# Designing a minibinder against phosphoheptose isomerase

The target is phosphoheptose isomerase, a bacterial sugar-processing enzyme. Its site spans a helix rich in charged residues, neighboring strands and loops, and parts of other helices. The binder has 63 residues and meets this surface with two helices.

Target sequence: MLEYFKKCVDESCVVKKESFESNRENLQKAAELIVETLRRGKKLLVFGNGGSASDAQHFVAEFVVRLKLERRAYPAIALNTDTAILTSCGNDYGYDRVFSRQVEALACEGDTIIAISTSGNSPNVLLAIEEARRKKAHVMGLTGESGGKLADKCDILIGAKSKETMRIQETHIMFLHVLADIVERTLEGEKI

Starting binder: HSPEQAAIEERGYELLDEARDIARRARRVARDPDGDPEEAKRLFRRNNAVFWRGLSLLKEAYQ

A model of the two together, with the target as the first chain:
């Protein structure tokens, strides 16, 4: 039992390190794109399914409320939180449309969407990305090692170096926290 | 936006779209078992250059 805990801790550390090294340029691009999106008065739209839905709303809260600094609210919306939208859209148009319908209503040119899908193949994520491209929003994707269909559709792709959903999501939330920290400090003129 | 700022912004978006297409091509070459690894590296370097230029224009346009 405790050996399995240690094995998983050690695996998580390896995956985080390898994922950083393989995504160095894209992590820098992601931070700078988010900074410029918010500087230009544009907003973030963030979404995913399951544990990635939790990651999406967690990330949004760091912008709307704060991470560490006392500062103005930054505009961000999680698309997985409004149960009236999710249930009525799911009933009327199918669950594949639950994010793309909201992108249609809410995204503007120059906004950034952040699509989180460990497989990279979730249909509702892929349809939302297509709608974001039509709206001329920027697309950032967080995914796993293969990237799936998502890999060919993003402006910036961050692929965790694992096929294990648990290791991928551990890596995603760590990177999302670091991104929020960097973005907040940069916008507020603080040292990193 | 002034007309000059709008033109700079439009060029910035065009460069970011080009960067995405270069990255797509680079990933296709890198995944091809018969693909040339040096071509993939060259395309990723070009993607980086075009991306940062596009973002720089967006920064300039928003003064």
């Amino acid at each position: 039992m405790l050996e399995y805990f240690k094995k998983c801790v050690d695996e998580s550390c390896v995956v985080k390190k390898e994922s950083f090294e393989s995504n160095r340029e894209n992590l820098q691009k992601a931070a700078e794109l988010i900074v410029e999106t918010l500087r230009r008065g544009k907003k973030l739209l963030v979404f995913g399914n399951g544990g990635s839905a939790s990651d999406a709303q967690h990330f949004v809260a760091e912008f709307v409320v704060r991470l560490k600094l006392e500062r103005r609210a930054y505009p961000a919306i999680a698309l997985n939180t409004d149960t009236a939208i999710l249930t009525s859209c799911g009933n009327d148009y199918g669950y594949d449309r639950v994010f793309s319908r909201q992108v249609e209503a809410l995204a503007c040119e120059g906004d950034t969407i952040i699509a989180i899908s460990t497989s990279g193949n979730s249909p509702n994520v892929l349809l939302a990305i297509e709608e974001a491209r039509r709206k001329k929003a920027h697309v950032m994707g967080l995914t796993g090692e293969s990237g799936g269909k998502l890999a060919d559709k993003c402006d910036i792709l961050i692929g965790a170096k694992s096929k294990e959903t648990m290791r991928i999501q551990e890596t995603h939330i760590m990177f999302l926290h670091v991104l929020a920290d960097i973005v907040e400090r940069t916008l507020e003129g603080e040292k990193i | 936006h002034s007309p000059e700022q709008a033109a700079i912004e439009e060029r910035g978006y065009e460069l970011l779209d080009e960067a995405r297409d270069i990255a797509r091509r680079a990933r296709r070459v890198a995944r091809d078992p018969d693909g040339d690894p040096e071509e993939a590296k060259r395309l990723f370097r070009r993607n980086n250059a075009v991306f940062w230029r596009g973002l720089s224009l967006l920064k300039e346009a928003y003064q």

All structures and outcomes here are computed, and none is measured. Each trial makes one or more swaps in the parent, meaning the best design so far, and is compared with it.

## Trial 1: Methionine in place of Arg27

For the Met27 variant, we'd expect weaker binding than the parent's. Arg27, on the binder's first helix, hydrogen-bonds to the backbone of target Ala151. Methionine has no side-chain donor to replace that bond, which may explain the loss, although the variant cannot be placed reliably on the target. The parent stays.

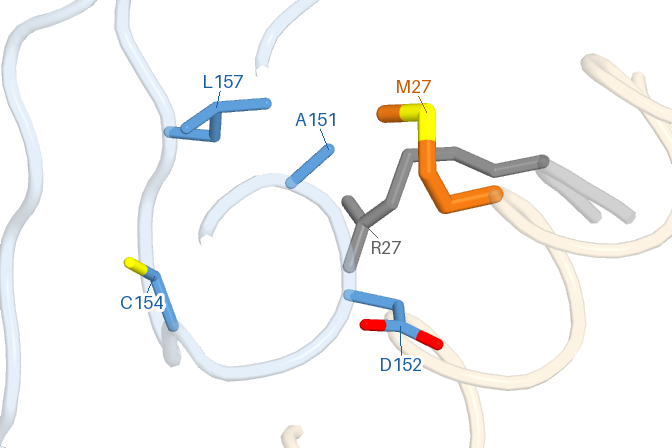
Methionine (orange) in place of binder Arg27 (gray), with target Ala151, Asp152, Cys154 and Leu157 in blue. Dashes in these pictures mark polar contacts in a single prediction; the discussion ignores those that don't recur across predictions.

## Trial 2: Asparagine in place of Leu55

When it comes to Asn55, predicted binding gets worse. Leu55, on the second helix, rests against target Glu32, Leu33 and Glu36. The variant's position is uncertain, but a polar amide probably makes a poor cover for that leucine and the glutamates' carbon stems. Leu55 is kept.

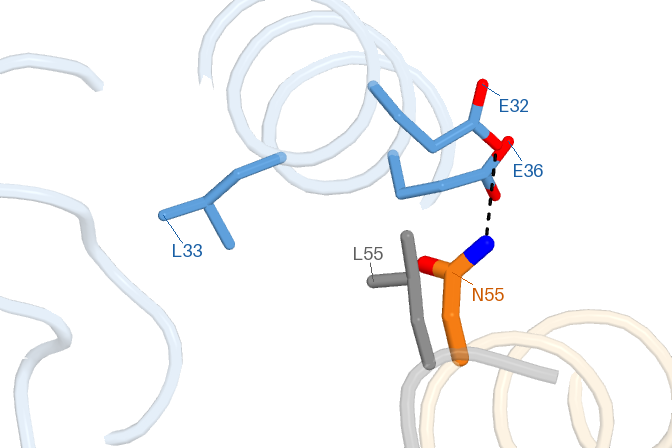
Asparagine in place of Leu55, with target Glu32, Leu33 and Glu36.

## Trial 3: Methionine, serine and tryptophan in place of Arg20, Arg27 and Tyr62

These three swaps are predicted to be a large regression from the parent. Binder Arg20 forms a salt bridge with target Asp155 and touches Cys154, despite the like-charged Arg133 nearby. Arg27 has its backbone bond, while Tyr62, ending the second helix, lies against target Arg39 and Arg40 and hydrogen-bonds to the Arg39 backbone.

No dependable binding mode emerges, and the blame cannot be divided among the swaps. None is kept.

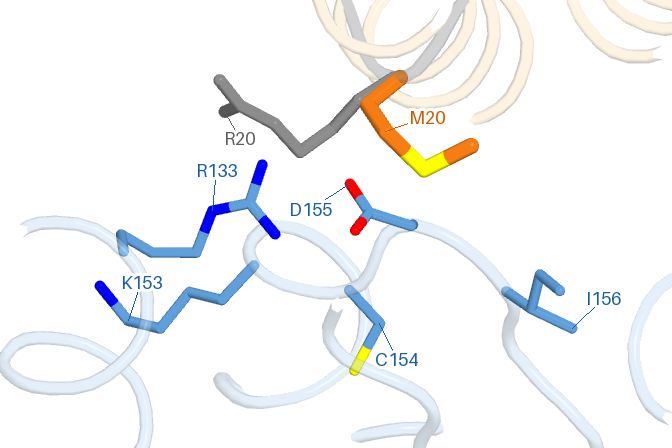
Methionine in place of Arg20, with the variant laid onto the parent's pose beside target Arg133, Lys153, Cys154, Asp155 and Ile156.

## Trial 4: Leucine in place of Asn48

Applied to the parent, Leu48 strongly disfavors binding in the model. Asn48, on the second helix, hydrogen-bonds to target Lys29. Leucine is similar in size but cannot accept that bond, so the lysine plausibly needs a polar partner here. That is an inference, since the variant docks without confidence. Asn48 stays.

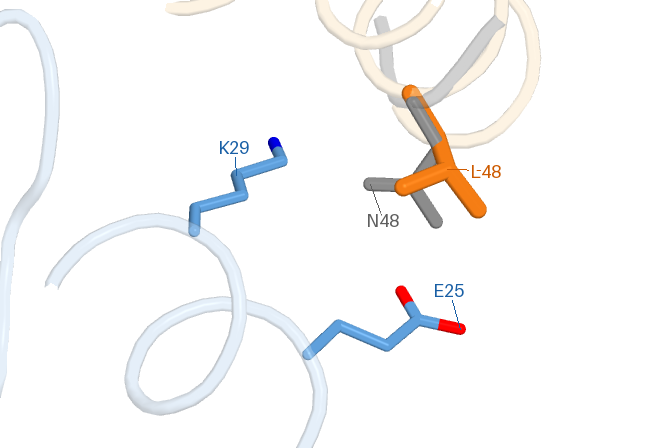
Leucine in place of Asn48, with target Glu25 and Lys29.

## Trial 5: Asparagine in place of Tyr13

If Asn13 is introduced, binding is predicted to improve. Tyr13, on the first helix, hydrogen-bonds to target Arg40 and leans on Glu109, Gly110 and His138, whereas asparagine only grazes His138. Elsewhere, binder Arg27 gains a salt bridge with target Asp152, and binder Asp17 comes close to the like-charged target Asp155.

The local contacts don't explain the gain, though removing the ring may let the helix settle better. This variant becomes the parent.

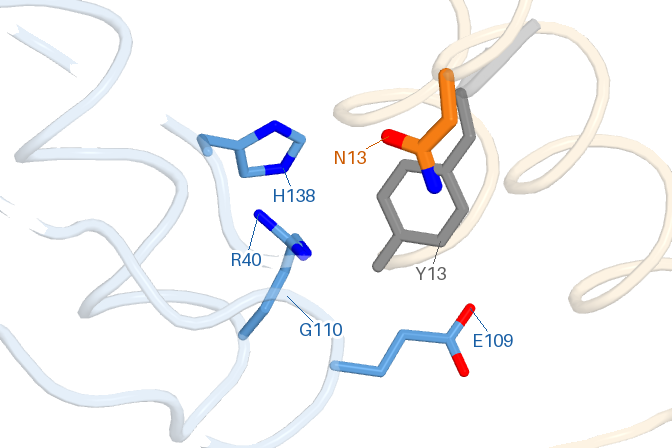
Asparagine in place of Tyr13, with target Arg40, Glu109, Gly110 and His138.

## Trial 6: Tyrosine in place of Glu9

The model estimates that Tyr9 leaves binding about unchanged. Glu9, early in the first helix, forms a salt bridge with target Arg40. Tyrosine instead lies against target Glu109, and binder Leu55 loses touch with target Leu33. The new packing may roughly offset those losses. Glu9 stays.

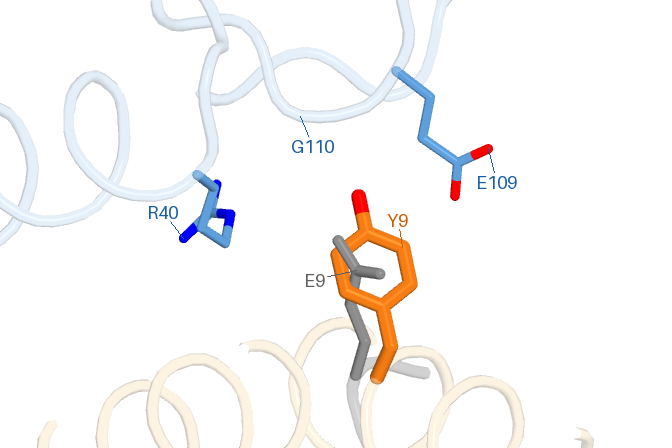
Tyrosine in place of Glu9, with target Arg40, Glu109 and Gly110.

## Trial 7: Isoleucine in place of Arg31

For the Ile31 variant, we'd expect binding on par with the parent's. Arg31, late in the first helix, pairs with target Asp152, while isoleucine makes no lasting contact. Binder Arg27 shifts its backbone hydrogen bond from target Ala151 to Ser146 and now packs against Ala151, which may compensate. The parent is unchanged.

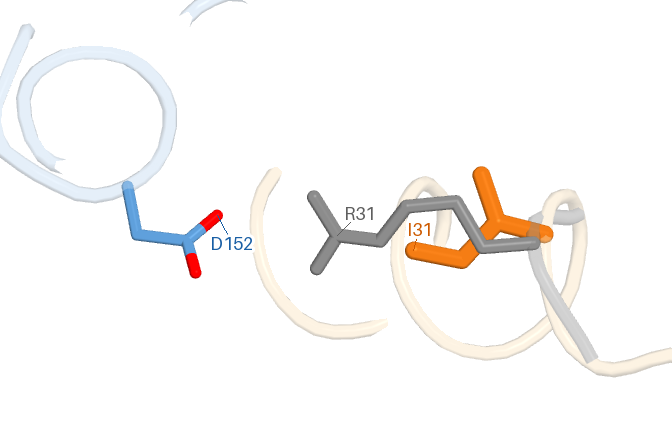
Isoleucine in place of Arg31, with target Asp152.

## Trial 8: Isoleucine in place of Arg24

With Ile24, predicted binding gets much better. Arg24, midway along the first helix, touches target Asp152 and hydrogen-bonds to its backbone. Isoleucine gives up the bond but nestles against both Asp152 and Lys153, probably covering their carbon portions without putting a positive charge beside the lysine.

Its neighbors adjust too. Binder Arg27 gains packing with target Ala151 and a bond to the Cys154 backbone, and binder Arg31 bonds to the backbone of target Gly148. Binder Asp17 no longer crowds target Asp155, while binder Arg20 loses its Cys154 contact and Asp155 salt bridge. Ile24 is carried forward alongside Asn13.

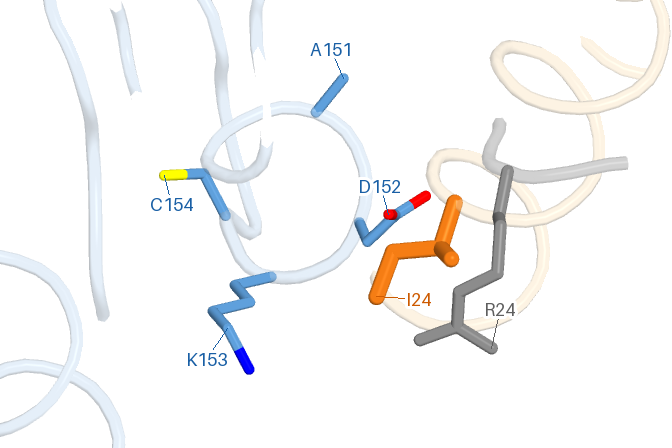
Isoleucine in place of Arg24, with target Ala151, Asp152, Lys153 and Cys154.

## Trial 9: Tyrosine in place of Glu9

On the Ile24 parent, Tyr9 gives essentially no predicted change. The salt bridge to target Arg40 is traded for ring packing against Arg40 and Glu109, plus a hydrogen bond to Glu109. Either chemistry seems to serve at this position, and Glu9 remains.

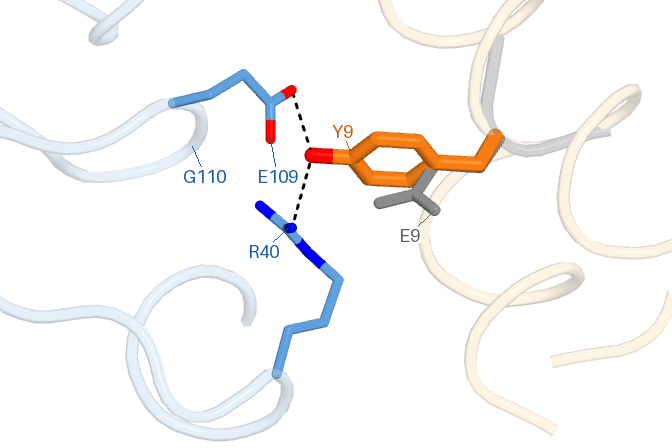
Tyrosine in place of Glu9, with target Arg40, Glu109 and Gly110.

## Trial 10: Arginine in place of Ile24 and Trp52, glutamine in place of Glu60

Applied together, these swaps strongly disfavor predicted binding. Trp52, on the second helix, lies across target Gln28, Lys29 and Glu32. Arginine replaces that broad contact with salt bridges to Glu25 and Glu32 and a hydrogen bond to Gln28. Binder position 60 has no steady partner either way.

Restoring Arg24 loses the packing against target Lys153. Binder Arg20 and Arg27 regain salt bridges, but Arg27 loses its packing against target Ala151 and Leu157 and its Cys154 bond. Reversing trial 8 probably contributes, and the separate effect of Arg52 is unknown. The parent stays.

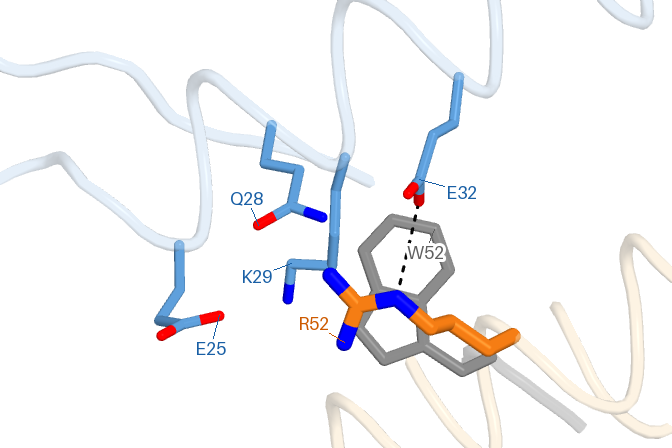
Arginine in place of Trp52, with target Glu25, Gln28, Lys29 and Glu32.

## Trial 11: Glutamate, alanine and arginine in place of Asn13, Asp17 and Tyr62

If these three swaps are introduced, binding is expected to improve. Asn13 only brushes target Glu109 and His138, whereas Glu13 forms a salt bridge with Arg40 and a hydrogen bond with His138. Binder position 17 makes no steady contact before or after.

Arg62 loses tyrosine's bond to the backbone of target Arg39 but still packs against Arg39 and Arg40. It also pairs with target Glu36, at the price of a like charge near Arg39. The new charge pairs plausibly help, though no swap is isolated. All three enter the parent.

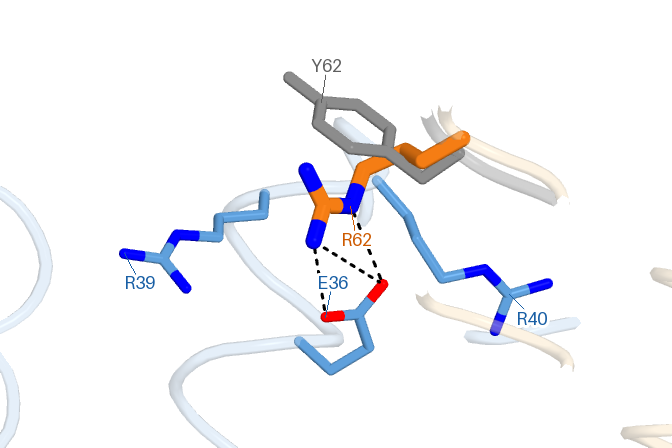
Arginine in place of Tyr62, with target Glu36, Arg39 and Arg40.

## Trial 12: Tyrosine in place of Glu13, arginine in place of Trp52 and Lys59

The model estimates that this combination diminishes binding. Tyr13 resumes its original contacts, giving up glutamate's salt bridge to target Arg40 and hydrogen bond to His138. Arg52 again trades ring packing for salt bridges to target Glu25 and Glu32. Lys59, on the second helix, pairs with target Glu32 and touches Glu36, while Arg59 pairs with Glu36 alone.

Binder Glu9 and Leu58 gain contacts around target Arg40, but binder Arg31 loses its salt bridge to target Asp152. Trial 5 makes the tyrosine a suspect, without proving it responsible. None of these swaps is kept.

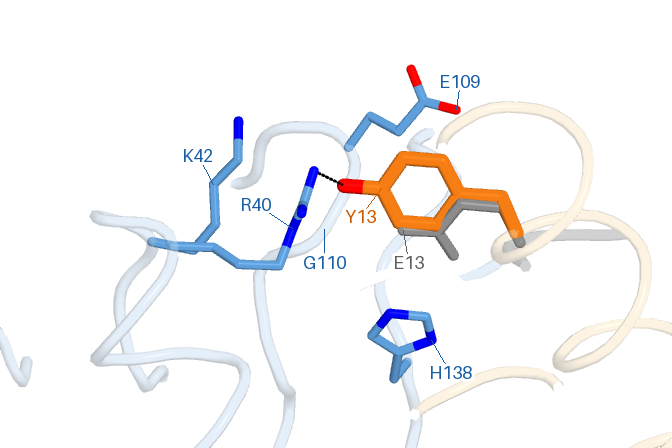
Tyrosine in place of Glu13, with target Arg40, Lys42, Glu109, Gly110 and His138.

## Trial 13: Aspartate in place of Leu16

For the Asp16 variant, we'd expect far weaker binding than the parent's. Leu16, on the first helix, sits against target His138. Aspartate still touches the histidine and hydrogen-bonds to it, but binder Glu13 loses its own bond there, and the new charge lies near target Asp155. Repulsion and the cost of partly burying a carboxylate are likely reasons. Leu16 stays.

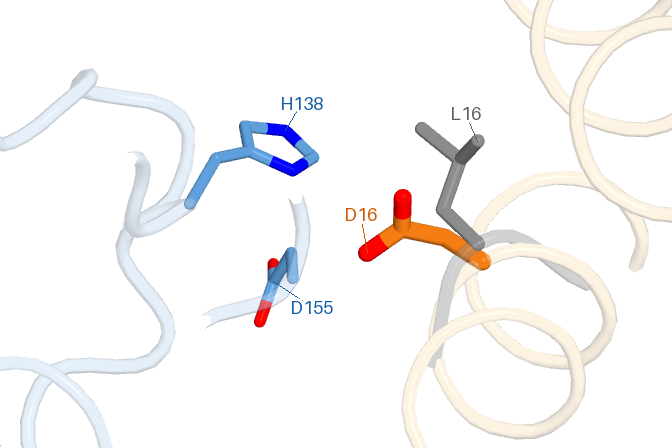
Aspartate in place of Leu16, with target His138 and Asp155.

## Trial 14: Arginine in place of Lys59

With Arg59 alone, predicted binding stays about where it was. Lysine pairs with target Glu32 and rests on Glu36, while arginine forms salt bridges with both. Either long, positive side chain seems to suit these acids, which suggests that the loss in trial 12 owes more to the other swaps. Lys59 remains.

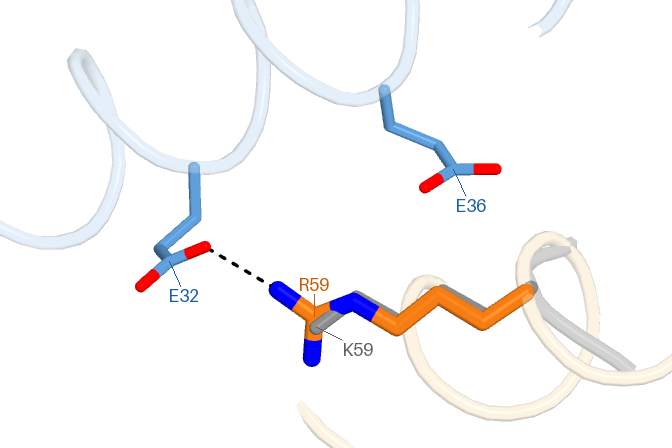
Arginine in place of Lys59, with target Glu32 and Glu36.

## Trial 15: Glutamate in place of Leu58

Glu58 is a predicted regression from the parent. Leu58, on the second helix, packs against target Arg40, and glutamate keeps that contact while adding a salt bridge, so the contacts alone don't explain the loss. Binder Glu9 and Glu13 already pair with Arg40, and a third acid may crowd them. Leu58 is kept.

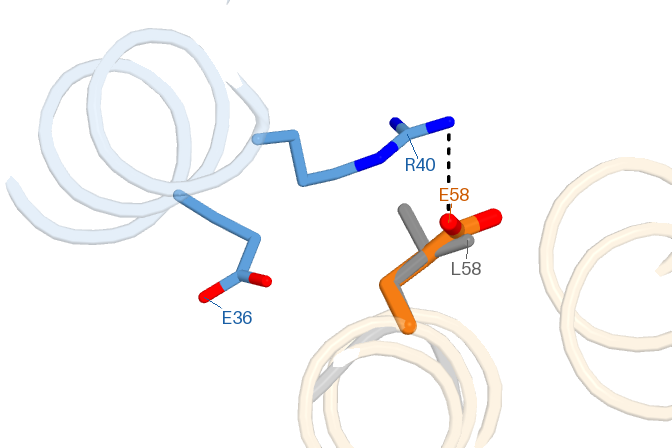
Glutamate in place of Leu58, with target Glu36 and Arg40.

## What this target wants from a binder

The best design comes from trial 11 and differs from the start by Glu13, Ala17, Ile24 and Arg62. It is predicted to bind far better than the starting binder, with a confidently modelled interface.

Final binder: HSPEQAAIEERGEELLAEARDIAIRARRVARDPDGDPEEAKRLFRRNNAVFWRGLSLLKEARQ

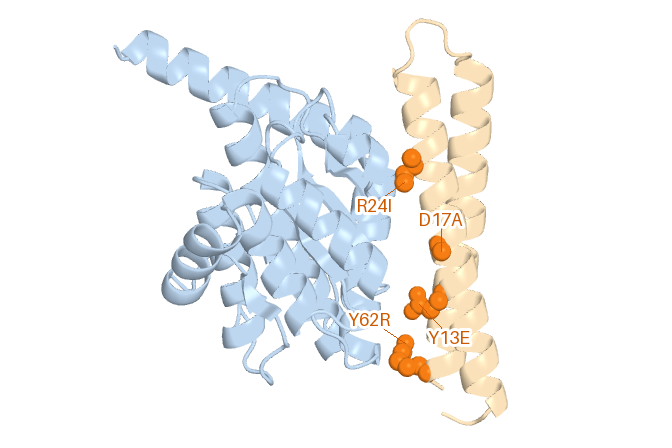
The final complex, with the target in pale blue, the binder in pale orange and the side chains that differ from the start as orange spheres.

On the binder's first helix, the predictions favor nonpolar side chains at 16, against target His138, and at 24, against target Asp152 and Lys153. They favor arginine at 27, donating hydrogen bonds to the target backbone at Ala151 and Cys154. At 13, asparagine does better than tyrosine, and glutamate, reaching target Arg40 and His138, belongs to the best combination.

On the second helix, they favor a hydrogen-bond acceptor at 48 for target Lys29, and leucines at 55 and 58 against the target helix from Glu32 to Arg40. Binder Phe51 and Trp52 add aromatic packing and Arg62 pairs with target Glu36, though none of the three is tested alone. Binder positions 9, 31 and 59 tolerate the alternatives tried.

The predictions argue against an acid at binder position 16 or 58, a polar amide at 55, and nonpolar replacements for Arg27 or Asn48. Although this site is highly charged, they generally favor keeping nonpolar packing over trading it for another salt bridge.